# Mutations in a nanobody modeled against YoeB

The starting design is a 115-residue nanobody (VHH) that the modeling cannot place reliably on its target, the putative mRNA interferase YoeB. All structures here are computed, and every binding outcome is a prediction drawn from them rather than a measurement.

Target sequence: MSQKTKLQNKKAATENAQVSFTTIGWEDFEHWRASDTKIHAEICRLIGECMRTPFEGLGKPEPLKGDLSGYWSRRITKEHRFVYYFSAGMLTVIACRYHY

Starting design: EVQLVESGGGLVQTGDSLRLSCAASGSKLNITIAAWFRQAPGKQRELVARVFGDKDILYADFAKVRFTISRDTAKQTVYLQMSSLRPEDTAVYYCAVAPGITDYWGQGTQVTVSS

Predicted starting complex, target first:
Amino acid sequence: MSQKTKLQNKKAATENAQVSFTTIGWEDFEHWRASDTKIHAEICRLIGECMRTPFEGLGKPEPLKGDLSGYWSRRITKEHRFVYYFSAGMLTVIACRYHY
Amino acid sequence: EVQLVESGGGLVQTGDSLRLSCAASGSKLNITIAAWFRQAPGKQRELVARVFGDKDILYADFAKVRFTISRDTAKQTVYLQMSSLRPEDTAVYYCAVAPGITDYWGQGTQVTVSS
């Protein structure tokens, strides 16, 4: 099943749910789609999990602090984190490459 | 209405320095999360540097030693200080800011480094 199809199926099952990407988040997502299908698939799993349960579940979600307050992080791998914002039924993917 | 405007590019010689600026016009744009990317002719766009807050700064390997990203929140400006420039740094440099729900992206500034 293609990633686009999975996202579309998720949206159809959830009223008012939306997934969006910042420019940085989209560049990271495209990088993984082109370079590492396992990491890309894990990010897609995390997107689905965030839409179901935004602040608990897979990847050990943690709120970020300080200047990043309001953002959340889940683990993709030892080296990479999935940084996101969730409010009012909308998931925004901020970044999904590198550890910070 | 918010716009990002890059400046500071130009034609320089190998070994020169340049400082690129990216200014947010309008009000209330949060530049806490910001990045510089570059794209050379015929190549994919690549990360140069990104900042998350005051302390979480990441550089691409080619940039670690020679480039510095910084922010001035009072001026709503993101900078890229480039030193010891080389011909392979020739590219259009883009600024991006991701303030949560929406992101903003500049039109780019050309940097050309001659031998």
């Amino acid at each position: 099943m293609s990633q686009k199809t999975k996202l579309q199926n998720k949206k159809a099952a959830t009223e008012n749910a939306q997934v969006s990407f910042t420019t940085i988040g989209w560049e990271d997502f495209e990088h993984w789609r082109a370079s590492d299908t396992k990491i890309h698939a894990e990010i897609c799993r995390l997107i689905g999990e965030c839409m179901r349960t935004p602040f608990e579940g897979l990847g050990k979600p943690e709120p970020l602090k300080g200047d990043l307050s309001g953002y959340w992080s889940r683990r993709i791998t030892k080296e990479h984190r999935f940084v996101y914002y969730f409010s009012a039924g909308m998931l925004t993917v901020i970044a999904c490459r590198y550890h910070y | 209405e918010v716009q990002l405007v890059e400046s500071g590019g130009g034609l320089v010689q190998t070994g020169d320095s340049l400082r690129l600026s990216c200014a947010a016009s309008g009000s209330k744009l949060n530049i806490t999360i910001a990045a510089w990317f570059r794209q050379a002719p015929g190549k994919q766009r690549e990360l140069v540097a990104r900042v998350f807050g005051d302390k979480d700064i990441l550089y691409a390997d080619f940039a670690k030693v020679r480039f510095t990203i910084s922010r001035d929140t009072a001026k709503q400006t993101v900078y890229l200080q480039m030193s010891s420039l080389r011909p392979e740094d020739t590219a259009v440099y883009y600024c991006a800011v991701a303030p949560g729900i929406t992101d903003y992206w500049g039109q780019g500034t050309q940097v050309t480094v001659s031998s």

Residues are numbered sequentially along each chain, not by an antibody scheme. Every mutation is in the nanobody, and each mutant is built on and compared with the working design, the best one so far.

## Ala35→Leu and Phe52→Leu

Ala35→Leu in CDR1, together with Phe52→Leu in CDR2, is expected to give a weaker binder. One mutation adds bulk and the other removes an aromatic ring. Neither the starting design nor the mutant has a dependable placement, so contacts cannot explain the loss, and both mutations are dropped.

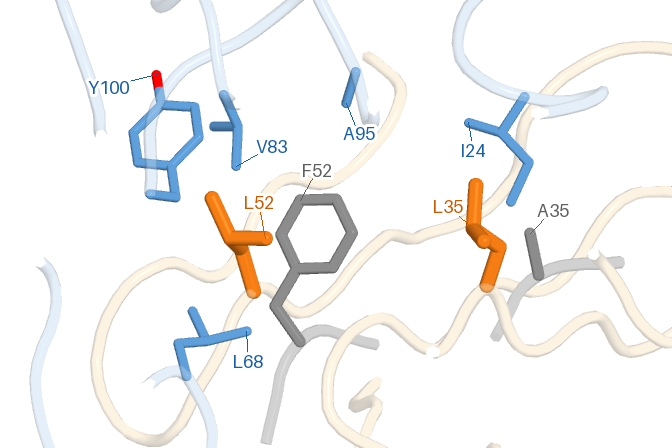
Phe52→Leu and Ala35→Leu near target Ile24, Leu68, Val83, Ala95 and Tyr100, with old side chains gray, new ones orange and target residues blue. Each close-up shows one of several predicted models, with close polar atoms joined by dashes; the text follows the consensus of the predictions, so the two can differ.

## Asp54→Gly

With Asp54→Gly in CDR2, predicted binding stays about the same. Glycine removes a negative charge and frees the backbone, but the nanobody's position on the target remains uncertain. The working design keeps its aspartate.

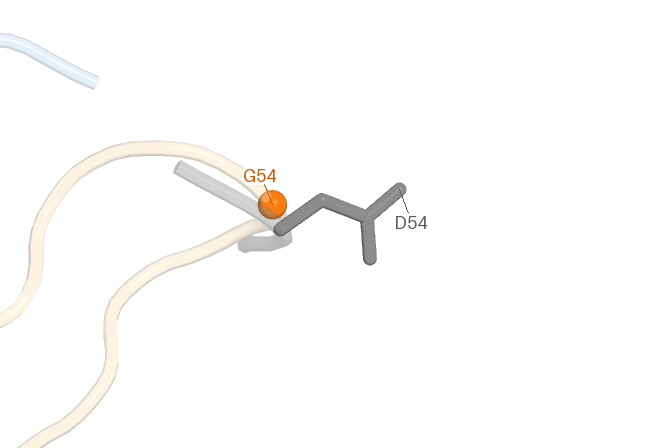
Asp54→Gly, with the old binder laid onto the new pose and no target residue near enough to draw.

## Arg50→Tyr

The CDR2 mutant Arg50→Tyr is expected to be a weaker binder. A flexible, positively charged side chain gives way to a neutral ring. Without a trustworthy complex for either version, the cause is unclear, and arginine stays.

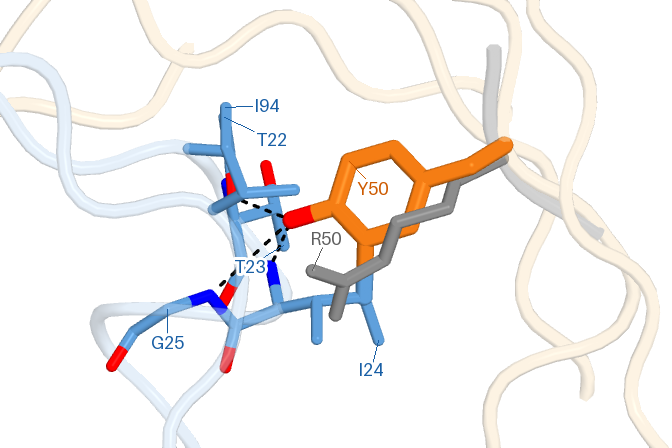
Arg50→Tyr, with the old binder laid onto the new pose, near target Thr22, Thr23, Ile24, Gly25 and Ile94.

## Ile101→Phe

Ile101→Phe in CDR3 lowers the predicted binding strength. The position remains hydrophobic but becomes larger and flatter. The docking is still unresolved, so no particular contact can be blamed, and the mutation is set aside.

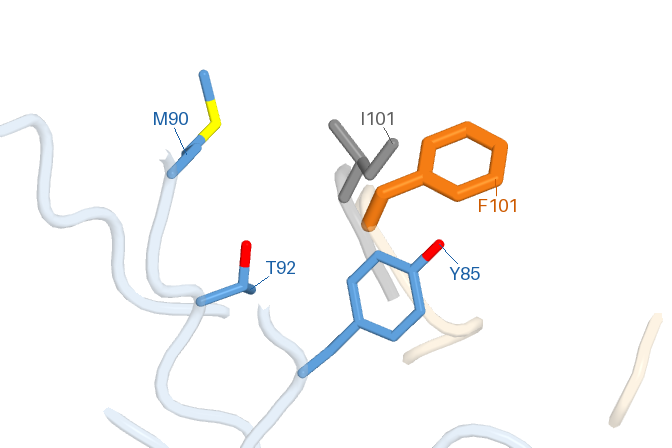
Ile101→Phe near target Tyr85, Met90 and Thr92.

## Leu58→Tyr

Leu58→Tyr in CDR2 is expected to make a stronger binder, and the nanobody now takes up a well-defined position. The new tyrosine lies against Tyr98 and His99 in the target's C-terminal tail and hydrogen-bonds to the backbone of that histidine. A ring carrying a hydroxyl probably suits this aromatic, polar stretch because it offers both a broad surface and a directional bond, which leucine cannot. This mutant becomes the working design.

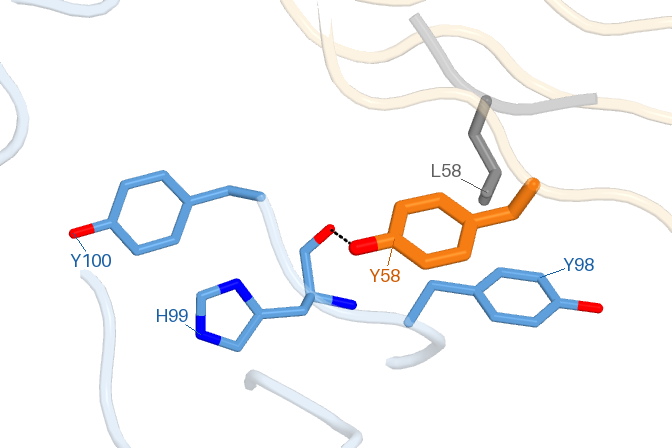
Leu58→Tyr beside target Tyr98, His99 and Tyr100.

## Tyr59→Phe

Next door in CDR2, Tyr59→Phe is expected to bind about as well as the working design. Either ring only grazes target Tyr98, which suggests that the hydroxyl contributes little here. Tyrosine is retained.

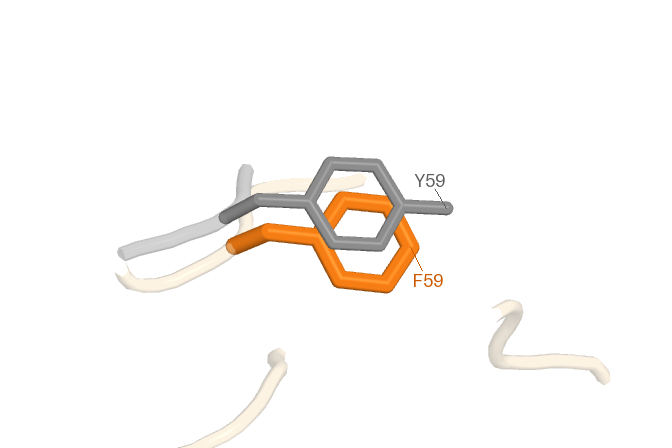
Tyr59→Phe, with no target residue close enough to be drawn.

## Gly53→Trp and Asp103→Glu

Pairing Gly53→Trp in CDR2 with Asp103→Glu in CDR3 yields what is expected to be a weaker binder. In the working design, Gly53 has no consistent contact with the target. Asp103 rests against target Thr22 and Thr23, hydrogen-bonding to the Thr23 side chain and the backbone of Thr23 and Ile24. The mutant loses its reliable placement, but this comparison cannot say which mutation is responsible. Neither is kept.

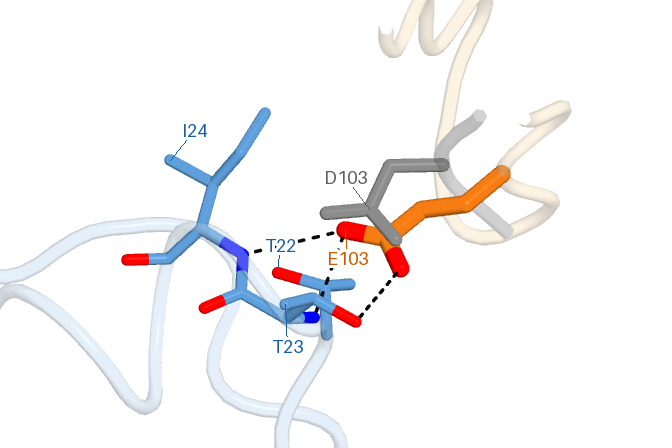
Asp103→Glu beside target Thr22, Thr23 and Ile24.

## Ala96→Ser

A weaker binder is predicted for Ala96→Ser in CDR3. The alanine methyl group sits against Ile24 of a target helix, whereas the serine mutant has no settled position. A hydroxyl is probably a poor match for this small nonpolar contact, so alanine remains.

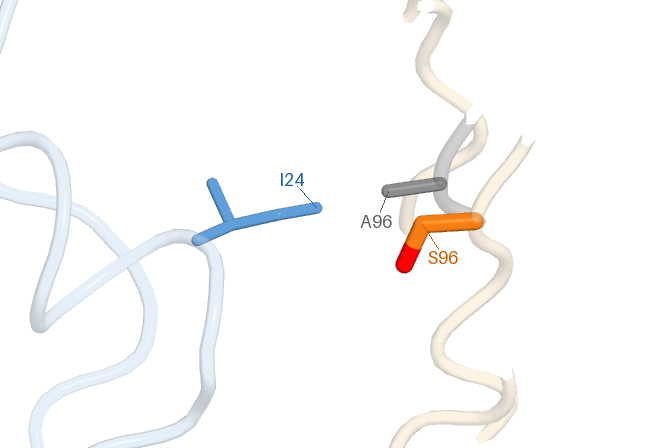
Ala96→Ser next to target Ile24.

## Asn30→His and Arg50→Gln

The mutant combining Asn30→His in CDR1 with Arg50→Gln in CDR2 is expected to be a much weaker binder. Asn30 only brushes target Asp67, but Arg50 forms a salt bridge with target Asp28 and a hydrogen bond to the backbone of target Arg97. Neutral glutamine cannot form that salt bridge, and the modeled complex becomes uncertain. Losing the arginine is the likelier cause, consistent with the earlier Arg50→Tyr result, although the mutations are not separated. Both are discarded.

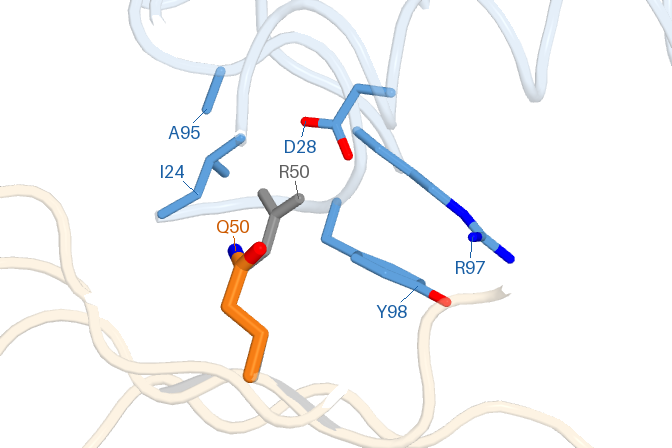
Arg50→Gln, with the mutant laid onto the earlier design's pose, near target Ile24, Asp28, Ala95, Arg97 and Tyr98.

## Asp103→Glu

On its own, Asp103→Glu in CDR3 is expected to weaken binding, and the placement again becomes unreliable. Aspartate hydrogen-bonds to the backbone of target Thr23 and Ile24 where a helix begins, a site whose exposed amide groups typically welcome a carboxylate. Glutamate has the same charge, so its extra methylene probably spoils the geometry. This mutation could by itself account for the loss seen alongside Gly53→Trp, and it is not adopted.

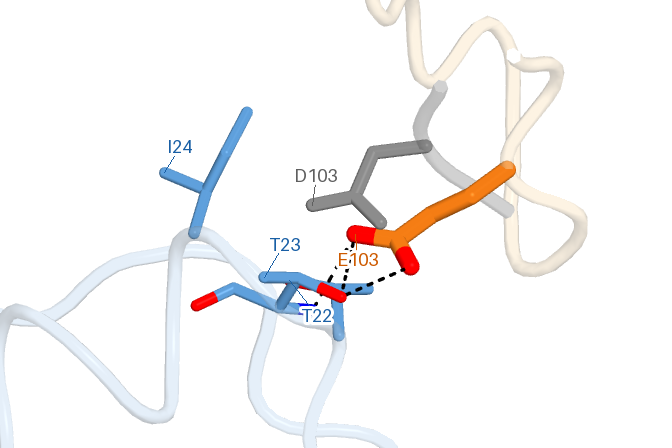
Asp103→Glu at target Thr22, Thr23 and Ile24.

## Gly100→Leu

Gly100→Leu in CDR3 gives a mutant expected to be a weaker binder. The glycine hydrogen-bonds through its backbone to target Tyr71, while the leucine version cannot be positioned with confidence. A side chain may crowd this close approach or disfavor a loop shape that glycine adopts easily. Glycine stays.

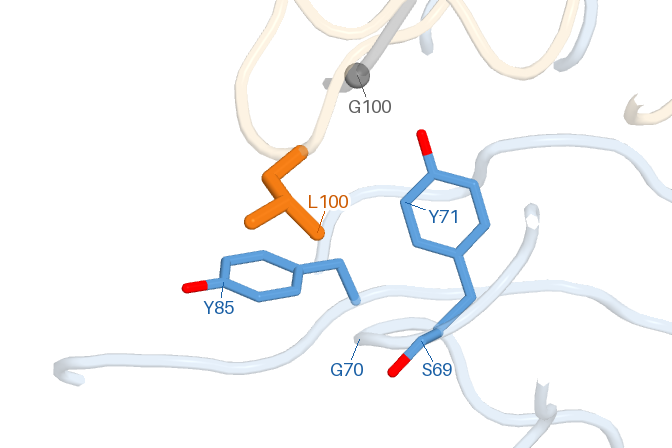
Gly100→Leu near target Ser69, Gly70, Tyr71 and Tyr85.

## Ala98→Gly

Predicted binding falls sharply with Ala98→Gly in CDR3. The alanine makes only glancing contact with target Ile24 and Tyr71, yet removing its methyl group leaves the complex ill-defined. Such light contacts do not explain so large a loss; added flexibility in CDR3 might. The working design is unchanged.

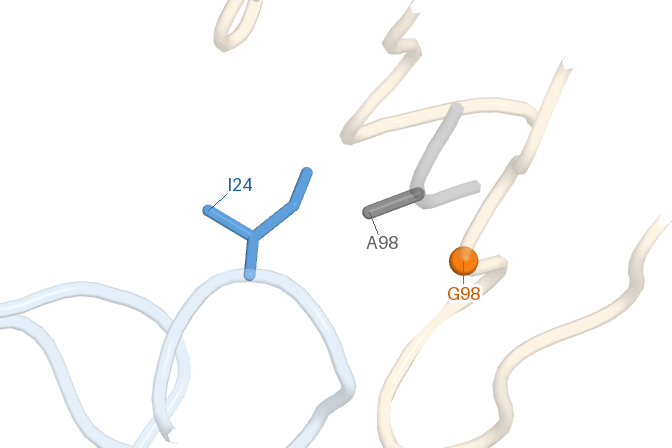
Ala98→Gly near target Ile24.

## Tyr58→Ile

The CDR2 mutant Tyr58→Ile is expected to be a weaker binder. It gives up the ring that lies against target Tyr98 and His99, along with the hydrogen bond to the latter's backbone. Like the original leucine, isoleucine leaves the docking uncertain, suggesting that hydrophobic bulk alone is not enough here. Tyrosine is kept.

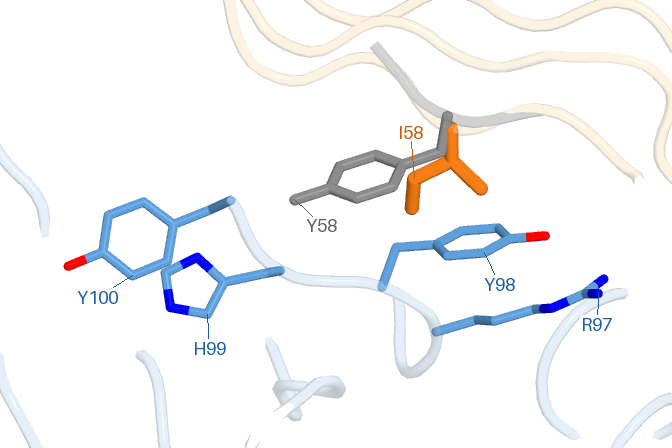
Tyr58→Ile, with the mutant laid onto the earlier design's pose, beside target Arg97, Tyr98, His99 and Tyr100.

## Ile101→Leu

Ile101→Leu in CDR3 is expected to produce a weaker binder. Isoleucine nestles against Tyr85 and Thr92 on the target's strands, but its isomer yields no dependable complex. Since phenylalanine also fared worse in the starting design, the position seems to favor isoleucine's shape, branched next to the backbone. The mutation is dropped.

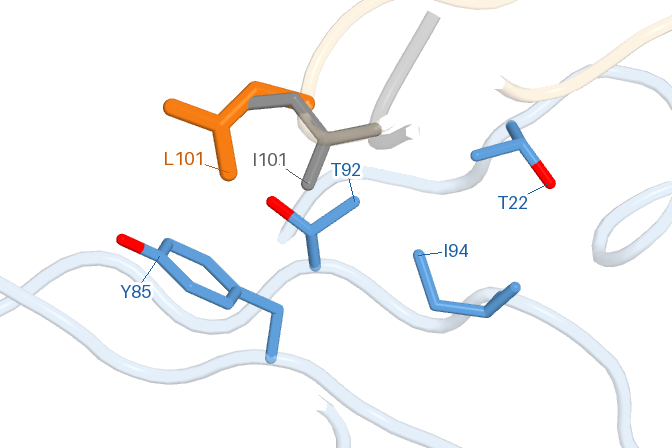
Ile101→Leu near target Thr22, Tyr85, Thr92 and Ile94.

## Tyr59→Trp

For Tyr59→Trp in CDR2, the prediction is essentially unchanged binding. Tyrosine's faint contact with target Tyr98 disappears, and tryptophan finds no steady partner. Together with the phenylalanine result, this suggests that the side chain is peripheral. Tyrosine remains.

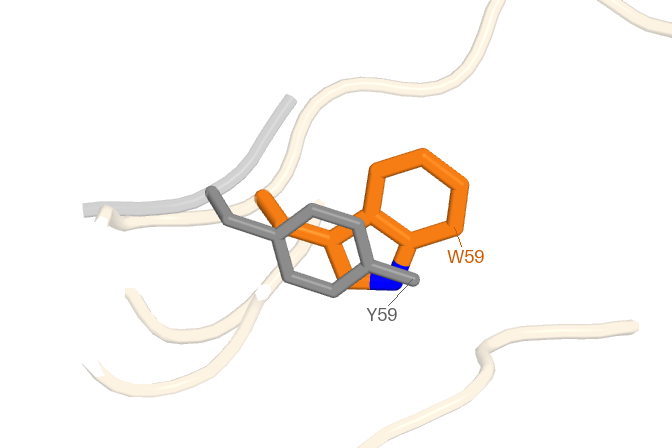
Tyr59→Trp, with no target residue within drawing range.

## Asp54→Gly and Pro99→Thr

Asp54→Gly in CDR2, combined with Pro99→Thr in CDR3, is expected to make a much stronger binder. Asp54 has no lasting target contact, whereas Gly54 hydrogen-bonds through its backbone to target Asp67. Thr99, like the proline, only skims target Tyr71. Elsewhere, nanobody Phe52 gains contact with target Tyr98 and His99, and framework Trp105 with target Ile24.

Removing a negative charge may let CDR2 approach the acidic Asp67, and replacing proline may let CDR3 settle differently. However, Asp54→Gly made little difference in the starting design and Pro99→Thr is untested alone, so the credit belongs to the pair. Both enter the working design.

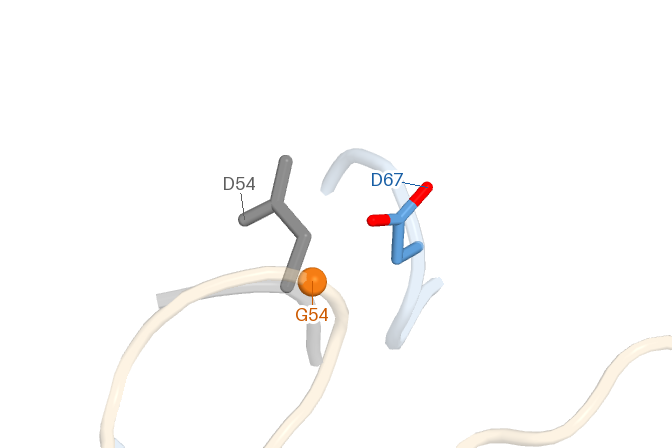
Asp54→Gly beside target Asp67.

## Gly53→Trp and Gly100→Lys

A much weaker binder is expected from Gly53→Trp in CDR2 together with Gly100→Lys in CDR3. Gly53 now lightly touches target Asp67 and Leu68; tryptophan retains only the former contact. Lys100 leans on target Tyr71 and hydrogen-bonds to the backbone of target Ser69, but the glycine's backbone bond to Tyr71 is gone.

Nanobody Ile33 and Lys55 pick up contacts with target Ile24 and Tyr100, respectively. Meanwhile, nanobody Leu47, Phe52 and Asp56 lose theirs with target Arg97, Tyr98 and Tyr100, in that order. The added bulk seems to shift the nanobody along the target's tail, though neither mutation can be singled out. Both glycines stay.

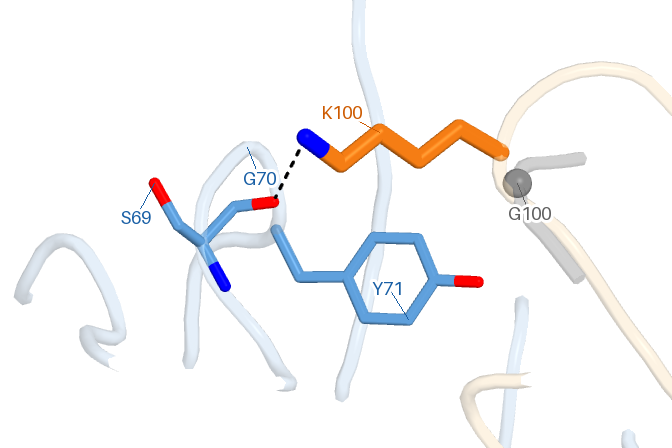
Gly100→Lys near target Ser69, Gly70 and Tyr71.

## Phe52→Tyr

The CDR2 mutant Phe52→Tyr is expected to be a stronger binder. The ring keeps its contacts with target Ala95, Tyr98, His99 and Tyr100, and the side chain now also hydrogen-bonds to the backbone of target Arg97. Nanobody Tyr59 gains a bond from its own backbone to target Tyr98. The hydroxyl probably helps by adding a polar anchor without disturbing the aromatic packing. This mutation is carried forward.

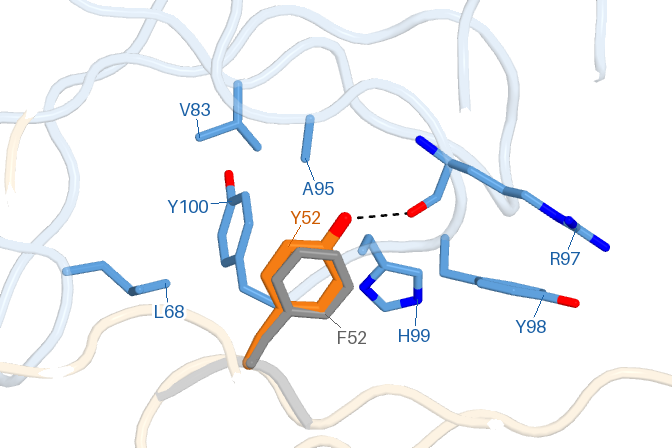
Phe52→Tyr among target Leu68, Val83, Ala95, Arg97, Tyr98, His99 and Tyr100.

## The final design and what the target favors

The best design overall carries Phe52→Tyr, Asp54→Gly, Leu58→Tyr and Pro99→Thr. It has a confidently modeled interface and is expected to be a much stronger binder than the starting design.

Final design: EVQLVESGGGLVQTGDSLRLSCAASGSKLNITIAAWFRQAPGKQRELVARVYGGKDIYYADFAKVRFTISRDTAKQTVYLQMSSLRPEDTAVYYCAVATGITDYWGQGTQVTVSS

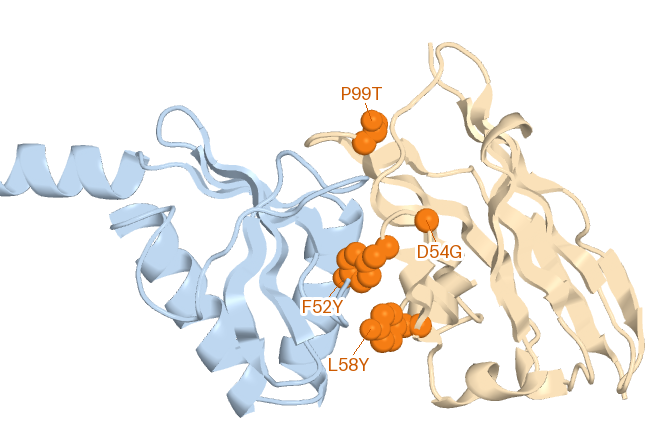
The whole final complex, with the target pale blue, the binder pale orange and side chains that differ from the start as orange spheres.

Against the target's tail, from Arg97 to Tyr100, the predictions favor aromatic side chains that can also hydrogen-bond to backbone. Nanobody Tyr52 and Tyr58 fill this role, flanked by Leu47 and Asp56. Nanobody position 59 contributes through its backbone and tolerated each aromatic residue tried.

At the target helix, the predictions favor matched charge and close fit. Nanobody Arg50 pairs with target Asp28, and the short Asp103 binds the helix's first turn. The small, nonpolar Ala96 meets target Ile24. Framework Phe37, Arg45 and Trp105, never mutated here, surround target Glu27, with Arg45 forming a salt bridge.

Along the target's Asp67–Tyr71 loop, the favored design uses backbone hydrogen bonds from Gly54 and Gly100, with Thr32 contacting target Leu68 and Tyr71 and Thr99 nearby. Against target Tyr85 and Thr92, isoleucine is preferred at nanobody position 101.

The predictions argue against aliphatic residues at nanobody position 58, loss of the charge at 50 and bulk at 100, and possibly at 53. They also disfavor seemingly conservative swaps in CDR3: serine at 96, glycine at 98, leucine at 101 and glutamate at 103.